Biochemist: The target is transcription initiation factor IIE, alpha subunit (TFIIE1), from Nitrososphaerota.

Target sequence: MIDKYEDPFVKISYMIGGDEYLKVARSLLKSQDGTDEEIASSTGLRINMVRKVLYDLFGKALITGVRVKDERKGWFVYRWRSRRDEVENFIENQKKRLVKDFNRD

Starting binder: SEEERKARQEEMIALKEDKADELEKRKNPRFRRLGRFMKRKIEELKKDPSDPYKHVVLLEALDDAVEAAEKAEQ

Backbone model:
């Protein structure tokens, strides 16, 4: 069951795909960014499930990713980040529209 | 799956339907009007259930409206 006071980013993710999406979304909010491996470790989800969730959220523009050089491994990895602030701004703007609609009625 | 998505949507909507029912029983007509407005918007949402943004936006906006109305009554 999702908490009423949960971040809207997490709520949207849950509405898309359920508990796995909820867990990945919460993990993304706990840190500035994360790799698929870090998120899998944090959530306890299998890496293939984490990747499926991340690519789906990326395709829906809910998260972004950047390629960064992994200092320990010397190759590039994706670090994923929520677009939480953009989601929040969108929701606040839509709330203003609903207030106008309510007052007109 | 689509069925699972619909079930999640219905679960979150049910809490707001319960709240709208409670508001329609209040003495203050502003709350009764808000309850009717909530029910209308929820029915609109049910007609086009595919967009998770619409669900979250509506439910968050309804929560804010209820909170603002209750605060103004103080």
């Amino acid at each position: 069951m999702i908490d009423k006071y949960e971040d809207p980013f997490v709520k949207i993710s849950y509405m898309i795909g359920g508990d796995e999406y909820l867990k990945v979304a919460r993990s993304l909010l706990k840190s500035q960014d994360g790799t698929d491996e870090e998120i899998a470790s944090s959530t306890g989800l299998r890496i293939n499930m984490v990747r499926k969730v991340l690519y789906d959220l990326f395709g829906k523009a809910l998260i972004t990713g950047v390629r960064v050089k992994d200092e320990r491994k010397g190759w590039f990895v994706y670090r994923w980040r929520s677009r939480r602030d953009e989601v929040e701004n969108f929701i606040e703007n839509q709330k203003k529209r609903l207030v106008k609609d309510f007052n007109r009625d | 799956s689509e069925e699972e998505r619909k079930a999640r949507q219905e679960e979150m909507i049910a809490l707001k339907e319960d709240k709208a029912d409670e508001l329609e029983k209040r003495k203050n007509p502003r709350f009764r009007r808000l309850g009717r407005f909530m029910k209308r918007k929820i029915e609109e949402l049910k007609k086009d259930p595919s967009d998770p943004y619409k669900h979250v936006v509506l439910l968050e906006a309804l929560d804010d409206a209820v909170e603002a109305a209750e605060k103004a009554e103080q």

Structural biologist: All structures and effects here come from computed models and interface scores, not from experiment.

Biochemist: What does K41→R/E60→F do to the starting binder?

Structural biologist: Predicted binding is essentially unchanged, so the start remains the reference. In helix 2, arginine keeps the salt bridge to target D101 and adds contact with L98. In helix 3, phenylalanine trades a salt bridge with target K11 for packing against K11 and I91. Gains and losses may cancel.

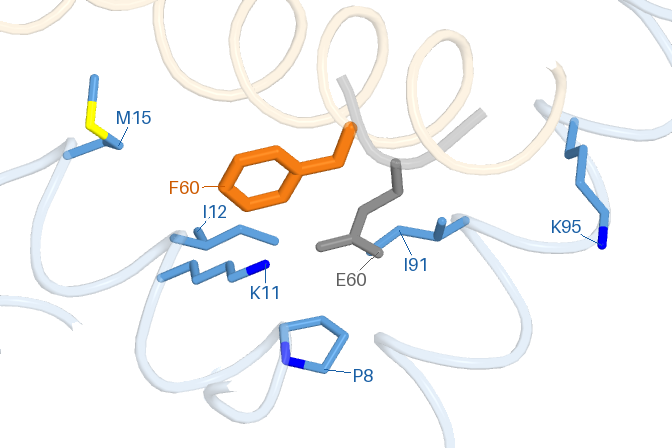
E60→F near target K11 and I91, with the old side chain gray, the new one orange and target residues blue. Only one of the repeated predictions is pictured each time, with dashes for its possible hydrogen bonds; the text counts only contacts that most of the models share.

Biochemist: And V56→A/A61→E, both in helix 3?

Structural biologist: Predicted binding is greatly reduced, and the binder cannot be placed reliably. V56 normally rests against target P8, K11 and I12, and A61 against K95 and L98. Shrinking the valine may leave a hollow, while glutamate brings bulk and charge beside a leucine. Either could be responsible.

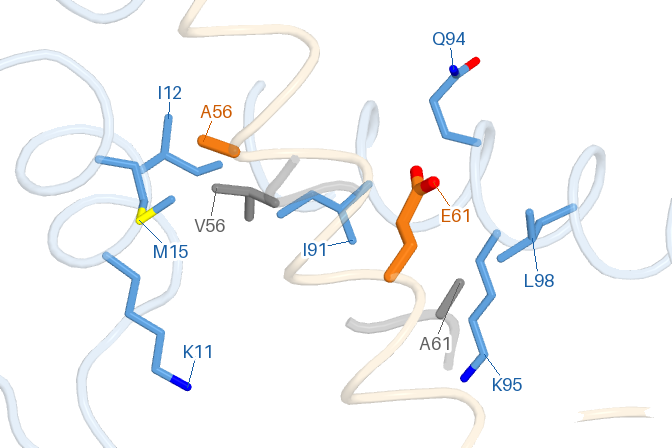
V56→A/A61→E among target K11, I12, K95 and L98.

Biochemist: What about E60→W/D64→I in the same helix?

Structural biologist: It is inferior by the score, with an uncertain binding arrangement. The swaps remove salt bridges to target K11 and K95. Replacing E60 is tolerated in the phenylalanine variant, so tryptophan's bulk or losing both acids together may be the difficulty.

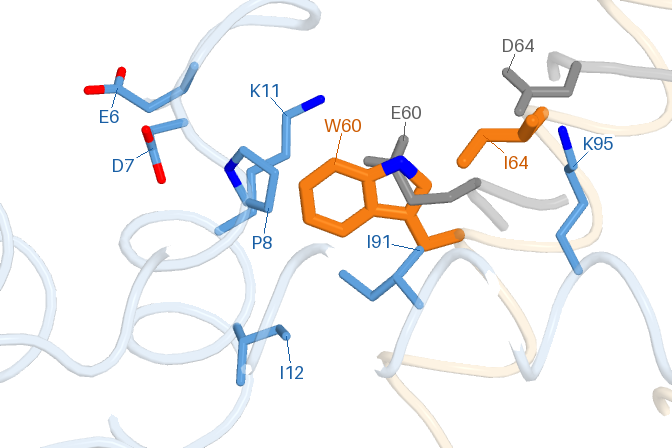
E60→W/D64→I near target K11, I91 and K95.

Biochemist: How does R33→Q/R40→K in helix 2 fare?

Structural biologist: Predicted binding is about the same, and the reference stays. Glutamine loses arginine's hydrogen bonds to the backbone of target F102 and D105 but still leans on F102. Lysine preserves the salt bridge to D105. Those hydrogen bonds appear dispensable.

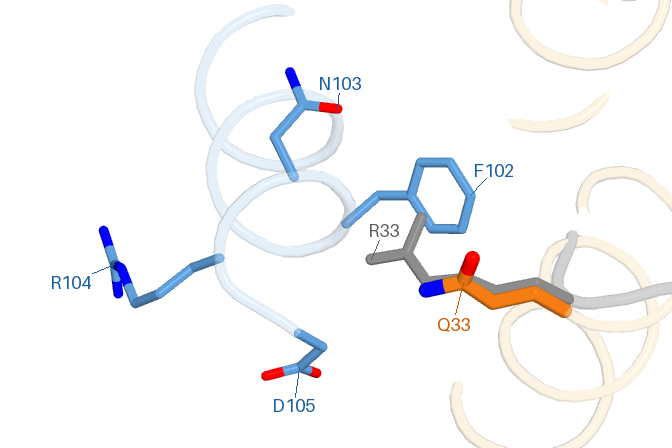
R33→Q beside target F102 and D105.

Biochemist: And R33→E/D63→H, in helices 2 and 3?

Structural biologist: That is expected to reduce affinity sharply, and no dependable complex emerges. Binder D63 only grazes target K4 to begin with. Glutamate at 33 could be repelled by target D105, unlike neutral glutamine, but the histidine may also contribute.

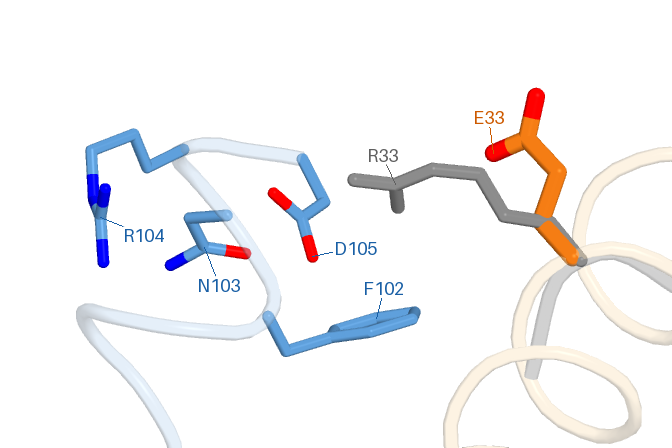
R33→E near target F102 and D105, with the variant overlaid on the earlier design's pose.

Biochemist: What happens with V56→I/V57→N in helix 3?

Structural biologist: The score hardly moves, so neither swap is kept. Isoleucine holds on to target K11 and I12 and exchanges P8 for M15. Asparagine retains only I91 of valine's target neighbours F90, I91 and Q94. Small gains elsewhere may compensate, although binder D64 loses its bridge to target K95.

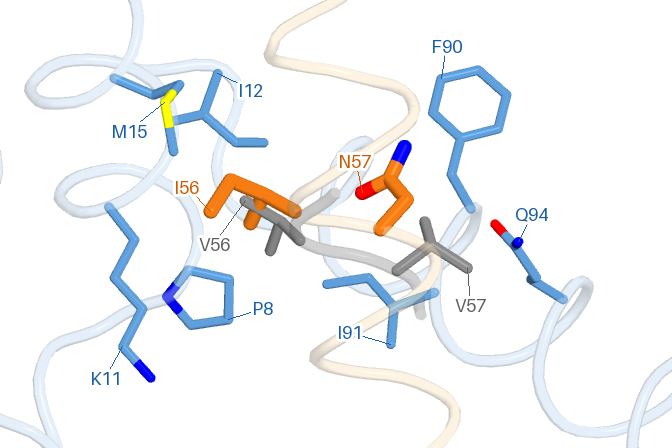
V56→I/V57→N among target K11, I12, M15 and I91.

Biochemist: What about F37→D/D63→Y, in helices 2 and 3?

Structural biologist: This variant is far inferior by the score, and its placement is unreliable. Binder F37 ordinarily lies against target D101 and F102. Aspartate removes that aromatic packing and would put an acid beside an acid. That is a plausible cause, though tyrosine's effect at the peripheral position 63 is unresolved.

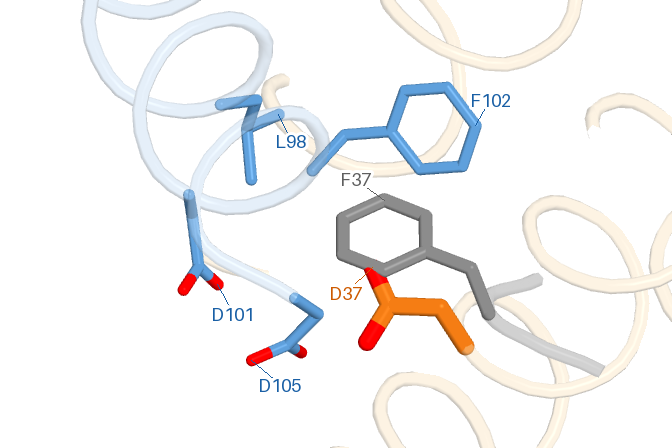
F37→D near target D101 and F102, with the variant overlaid on the earlier design's pose.

Biochemist: And R8→K/E11→M in helix 1?

Structural biologist: Predicted binding is reduced. R8 hydrogen-bonds to the backbone of target Y14, M15 and I16 and nestles against Y14, G17 and G18. Lysine instead pairs with target D19, probably a poor substitute for arginine's broad, hydrogen-bonding tip. Methionine finds no lasting partner where E11 brushed target Y14.

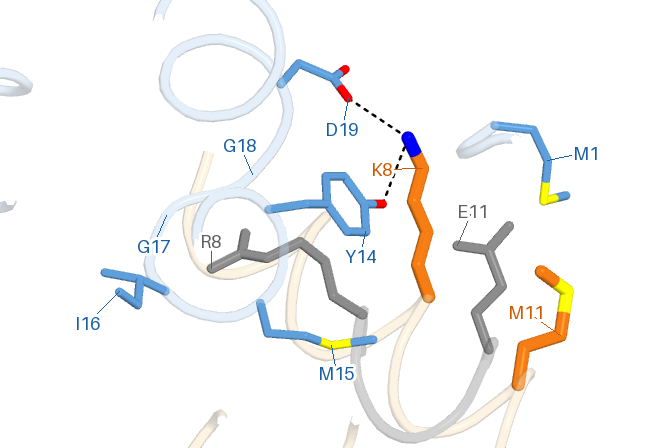
R8→K/E11→M near target Y14, M15, I16 and D19.

Biochemist: How about Y53→V/A61→H in helix 3?

Structural biologist: It is expected to reduce affinity. Valine still meets target I12 and F90 but falls short of L62, which tyrosine reaches. Histidine contacts target L98 and V99 instead of K95 and L98, and binder D64 loses its packing against target K95. Either an underfilled hydrophobic patch or crowding at 61 could explain it.

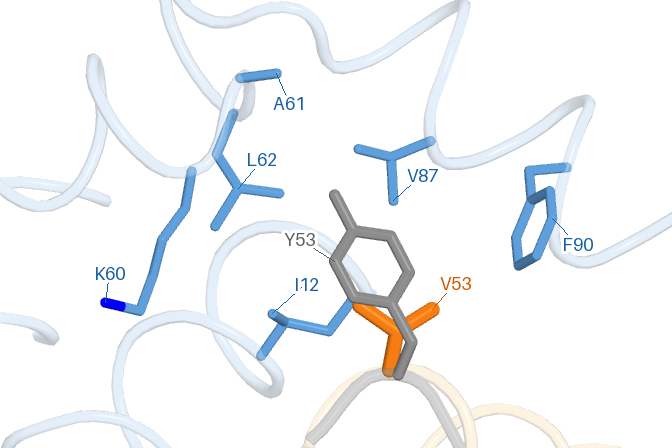
Y53→V beside target I12, L62 and F90.

Biochemist: What comes of M12→F/F37→N, in helices 1 and 2?

Structural biologist: Predicted binding is greatly improved, and this becomes the reference. Methionine touches only target M15, whereas phenylalanine spreads across I2, K11, Y14 and M15. Asparagine gives up the contacts with target D101 and F102, and the salt bridges from binder R40 and D64 disappear. The ring's wider coverage is the likely benefit, though the swaps come together.

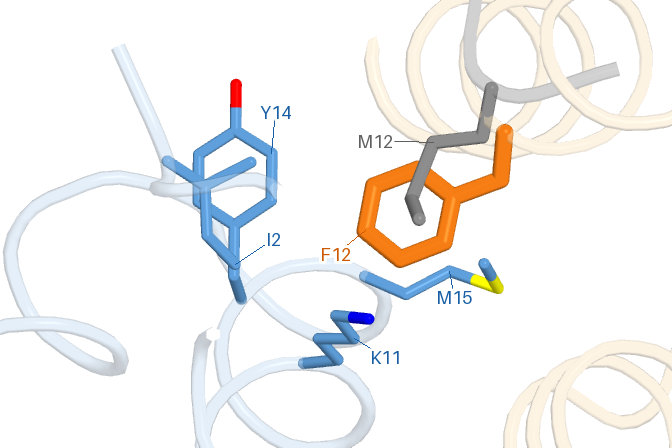
M12→F among target I2, K11, Y14 and M15.

Biochemist: On that background, what does R33→Q/L62→T do?

Structural biologist: Predicted binding is effectively unchanged, and the reference stands. In helix 2, glutamine hydrogen-bonds to the backbone of target D105, which arginine now only skims. In helix 3, threonine loses leucine's packing with target L98 and just brushes F102. These changes may offset each other.

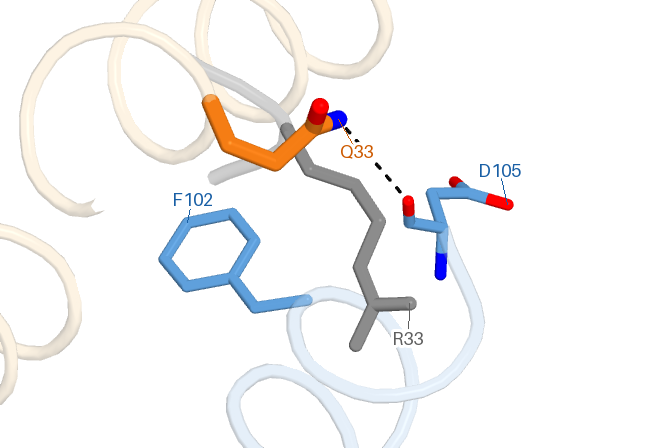
R33→Q near target F102 and D105.

Biochemist: And F12→Y/E60→D, in helices 1 and 3?

Structural biologist: It is inferior by the score. Tyrosine gains target M1 and a hydrogen bond to the I2 backbone but loses K11. The shorter aspartate keeps the bridge to target K11, yet exchanges packing against P8, K11 and I91 for K95. Preserving a charge and adding a hydrogen bond may not make up for altered packing.

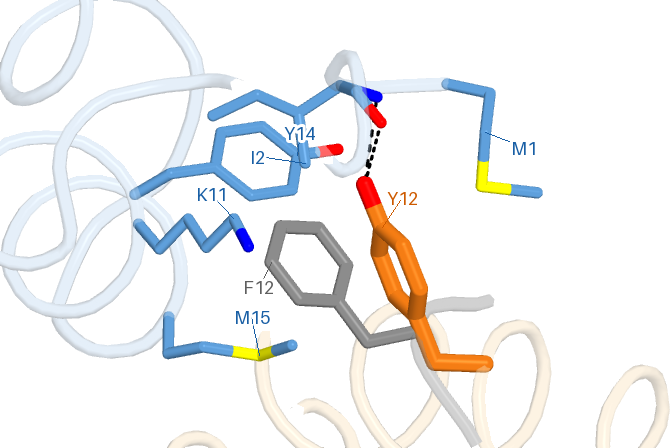
F12→Y beside target M1, I2, Y14 and M15.

Biochemist: What about R33→T/N37→F in helix 2?

Structural biologist: That is expected to enhance affinity, and it becomes the reference. Threonine makes only glancing contact with target F102, much as arginine did. The restored phenylalanine covers target L98, D101 and F102, where asparagine had no stable contact. This suggests the earlier gain came despite losing F37, although threonine's share is unknown.

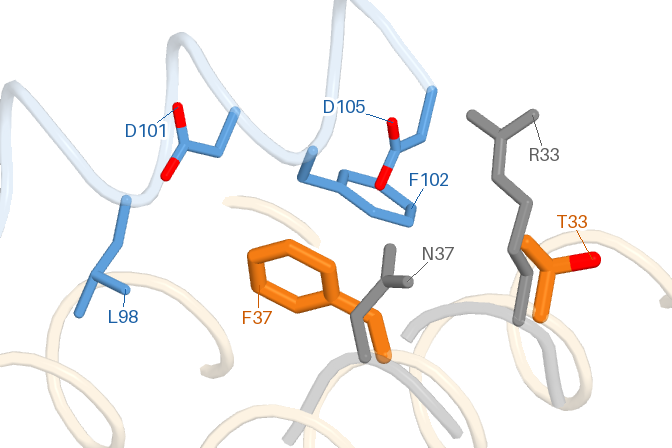
R33→T/N37→F near target L98, D101 and F102.

Biochemist: How does V57→L/A69→P in helix 3 turn out?

Structural biologist: Predicted binding drops steeply. Leucine keeps target F90 and I91, leaves Q94 and reaches I12 and V87, while binder P52 loses target M15 and I16. The longer side chain may shift the helix. Proline, replacing an alanine that scarcely meets target F102, could also disrupt it, since it lacks a backbone NH.

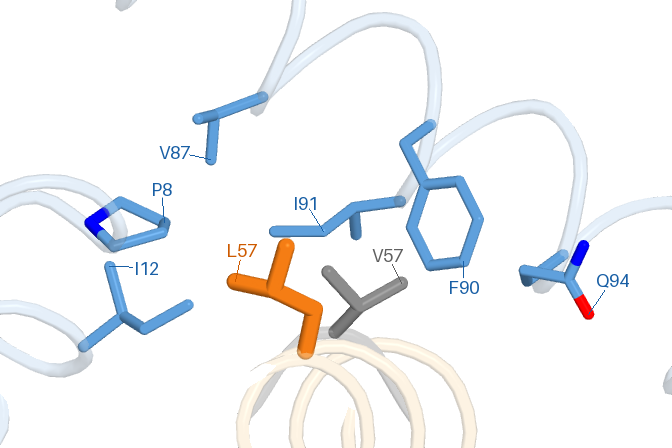
V57→L among target I12, V87, F90 and I91.

Biochemist: And R30→K/K71→E, in helices 2 and 3?

Structural biologist: Predicted binding is reduced. Lysine sits more closely against target F102 than arginine did, and position 71 has no persistent target contact with either side chain. The contacts do not explain this loss.

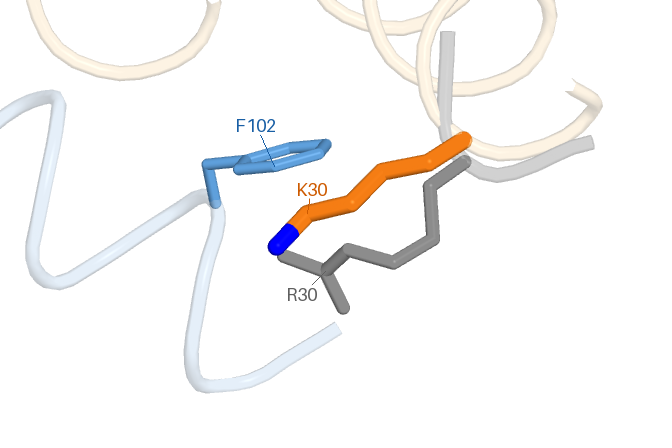
R30→K beside target F102.

Biochemist: What does M38→F/D63→E do, in those same helices?

Structural biologist: It is superior by the score and becomes the reference. Glutamate, one carbon longer, forms a salt bridge with target K11 that aspartate did not. Binder E11 also gains a hydrogen bond to target Y14. Position 38 stays off the interface, so any effect there is probably indirect. The new bridge is a plausible contributor, but it is not isolated.

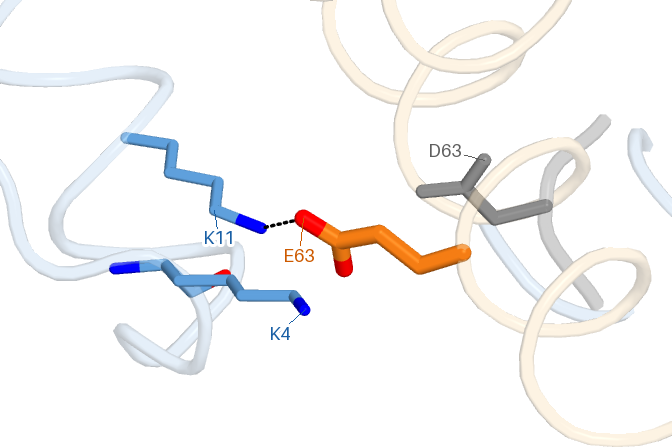
D63→E near target K4 and K11.

Biochemist: What about T33→S/L34→I in helix 2?

Structural biologist: Predicted binding holds level, leaving the reference in place. Serine loosens the contact that threonine now makes with target F102, while isoleucine packs against that ring as leucine does. This edge seems to tolerate conservative swaps.

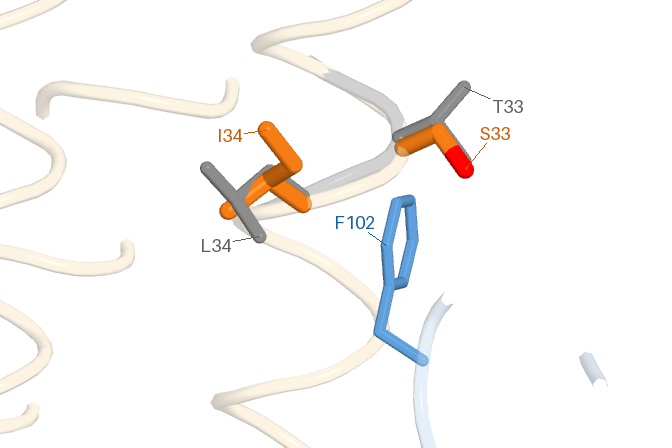
T33→S/L34→I beside target F102.

Biochemist: And Q9→R/L58→Q, in helices 1 and 3?

Structural biologist: A large loss of affinity is predicted. Position 9 only skims target M15 either way. At 58, glutamine meets target Q94, whereas leucine lightly touches L98. Binder T33 and H55 lose target F102 and M15, respectively, and binder K16 approaches the like-charged target K11. Leucine may support the binder's own core, but the direct contacts hardly explain so large a drop.

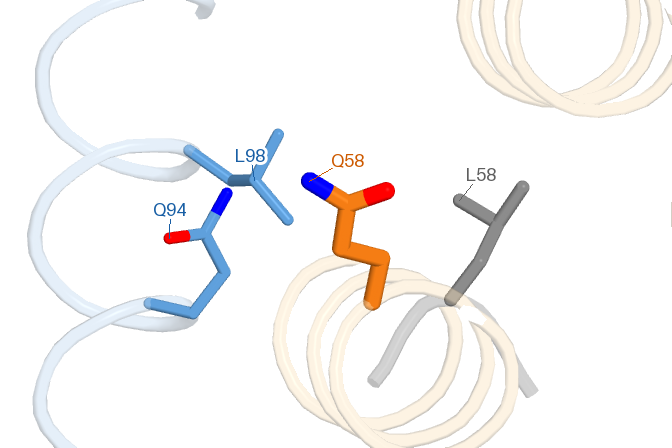
L58→Q near target Q94 and L98.

Biochemist: How does R8→Y/E11→D in helix 1 compare?

Structural biologist: It is inferior by the score. Tyrosine still lies against target Y14, G17 and G18, but its backbone hydrogen bonds go to G17 and G18 instead of Y14, M15 and I16. Aspartate loses glutamate's hydrogen bond to target Y14. Both variants lacking R8 fare worse, but both also replace E11, so the two effects cannot be separated.

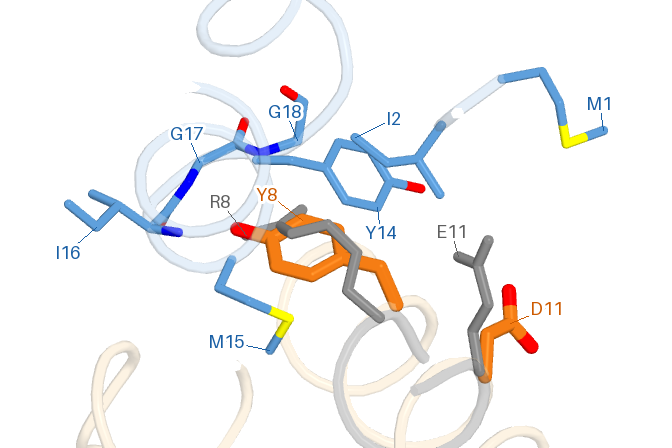
R8→Y/E11→D near target Y14, M15, G17 and G18.

Biochemist: Which design is best overall?

Structural biologist: The one carrying M12→F/R33→T/M38→F/D63→E, with F37 restored. It is far superior to the start by the score, and its interface is confidently modelled.

Final binder: SEEERKARQEEFIALKEDKADELEKRKNPRFRTLGRFFKRKIEELKKDPSDPYKHVVLLEALEDAVEAAEKAEQ

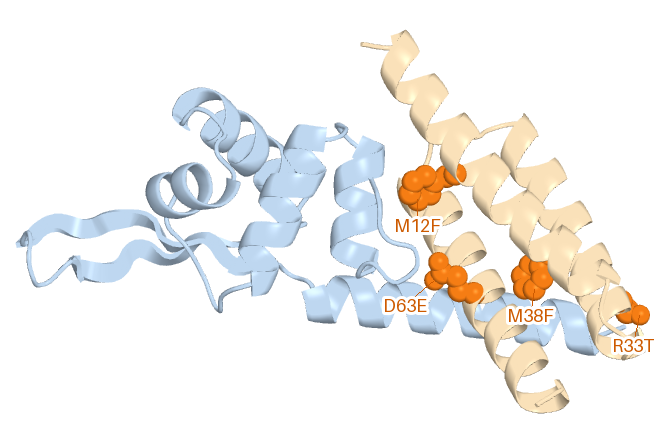
The whole final complex, with the target pale blue, the binder pale orange and side chains that differ from the start as orange spheres.

Biochemist: So what does this target want from a binder?

Structural biologist: The predictions favor hydrophobic coverage bordered by well-placed polar groups, though the paired swaps make each assignment an inference. In binder helix 1, that means phenylalanine at 12 over target K11, Y14 and M15, arginine at 8 against the backbone of target Y14 to I16, and glutamate at 11 reaching target Y14.

In helix 2, they favor an aromatic ring at 37 and leucine or isoleucine at 34 against target F102, with a basic side chain at 41 for target D101. Position 33 accepts several neutral polar side chains.

In helix 3, they favor tyrosine at 53 and valine or isoleucine at 56 around target I12, compact side chains at 57 and 61, and leucine at 58. Glutamates at 60 and 63 pair with target K11, and aspartate at 64 with target K95.

The predictions argue against acids at binder positions 33 and 37 near target D101 and D105, shrinking 53 or 56, enlarging 61, removing the acids at 60 and 64 together, a polar side chain at 58, and proline within helix 3.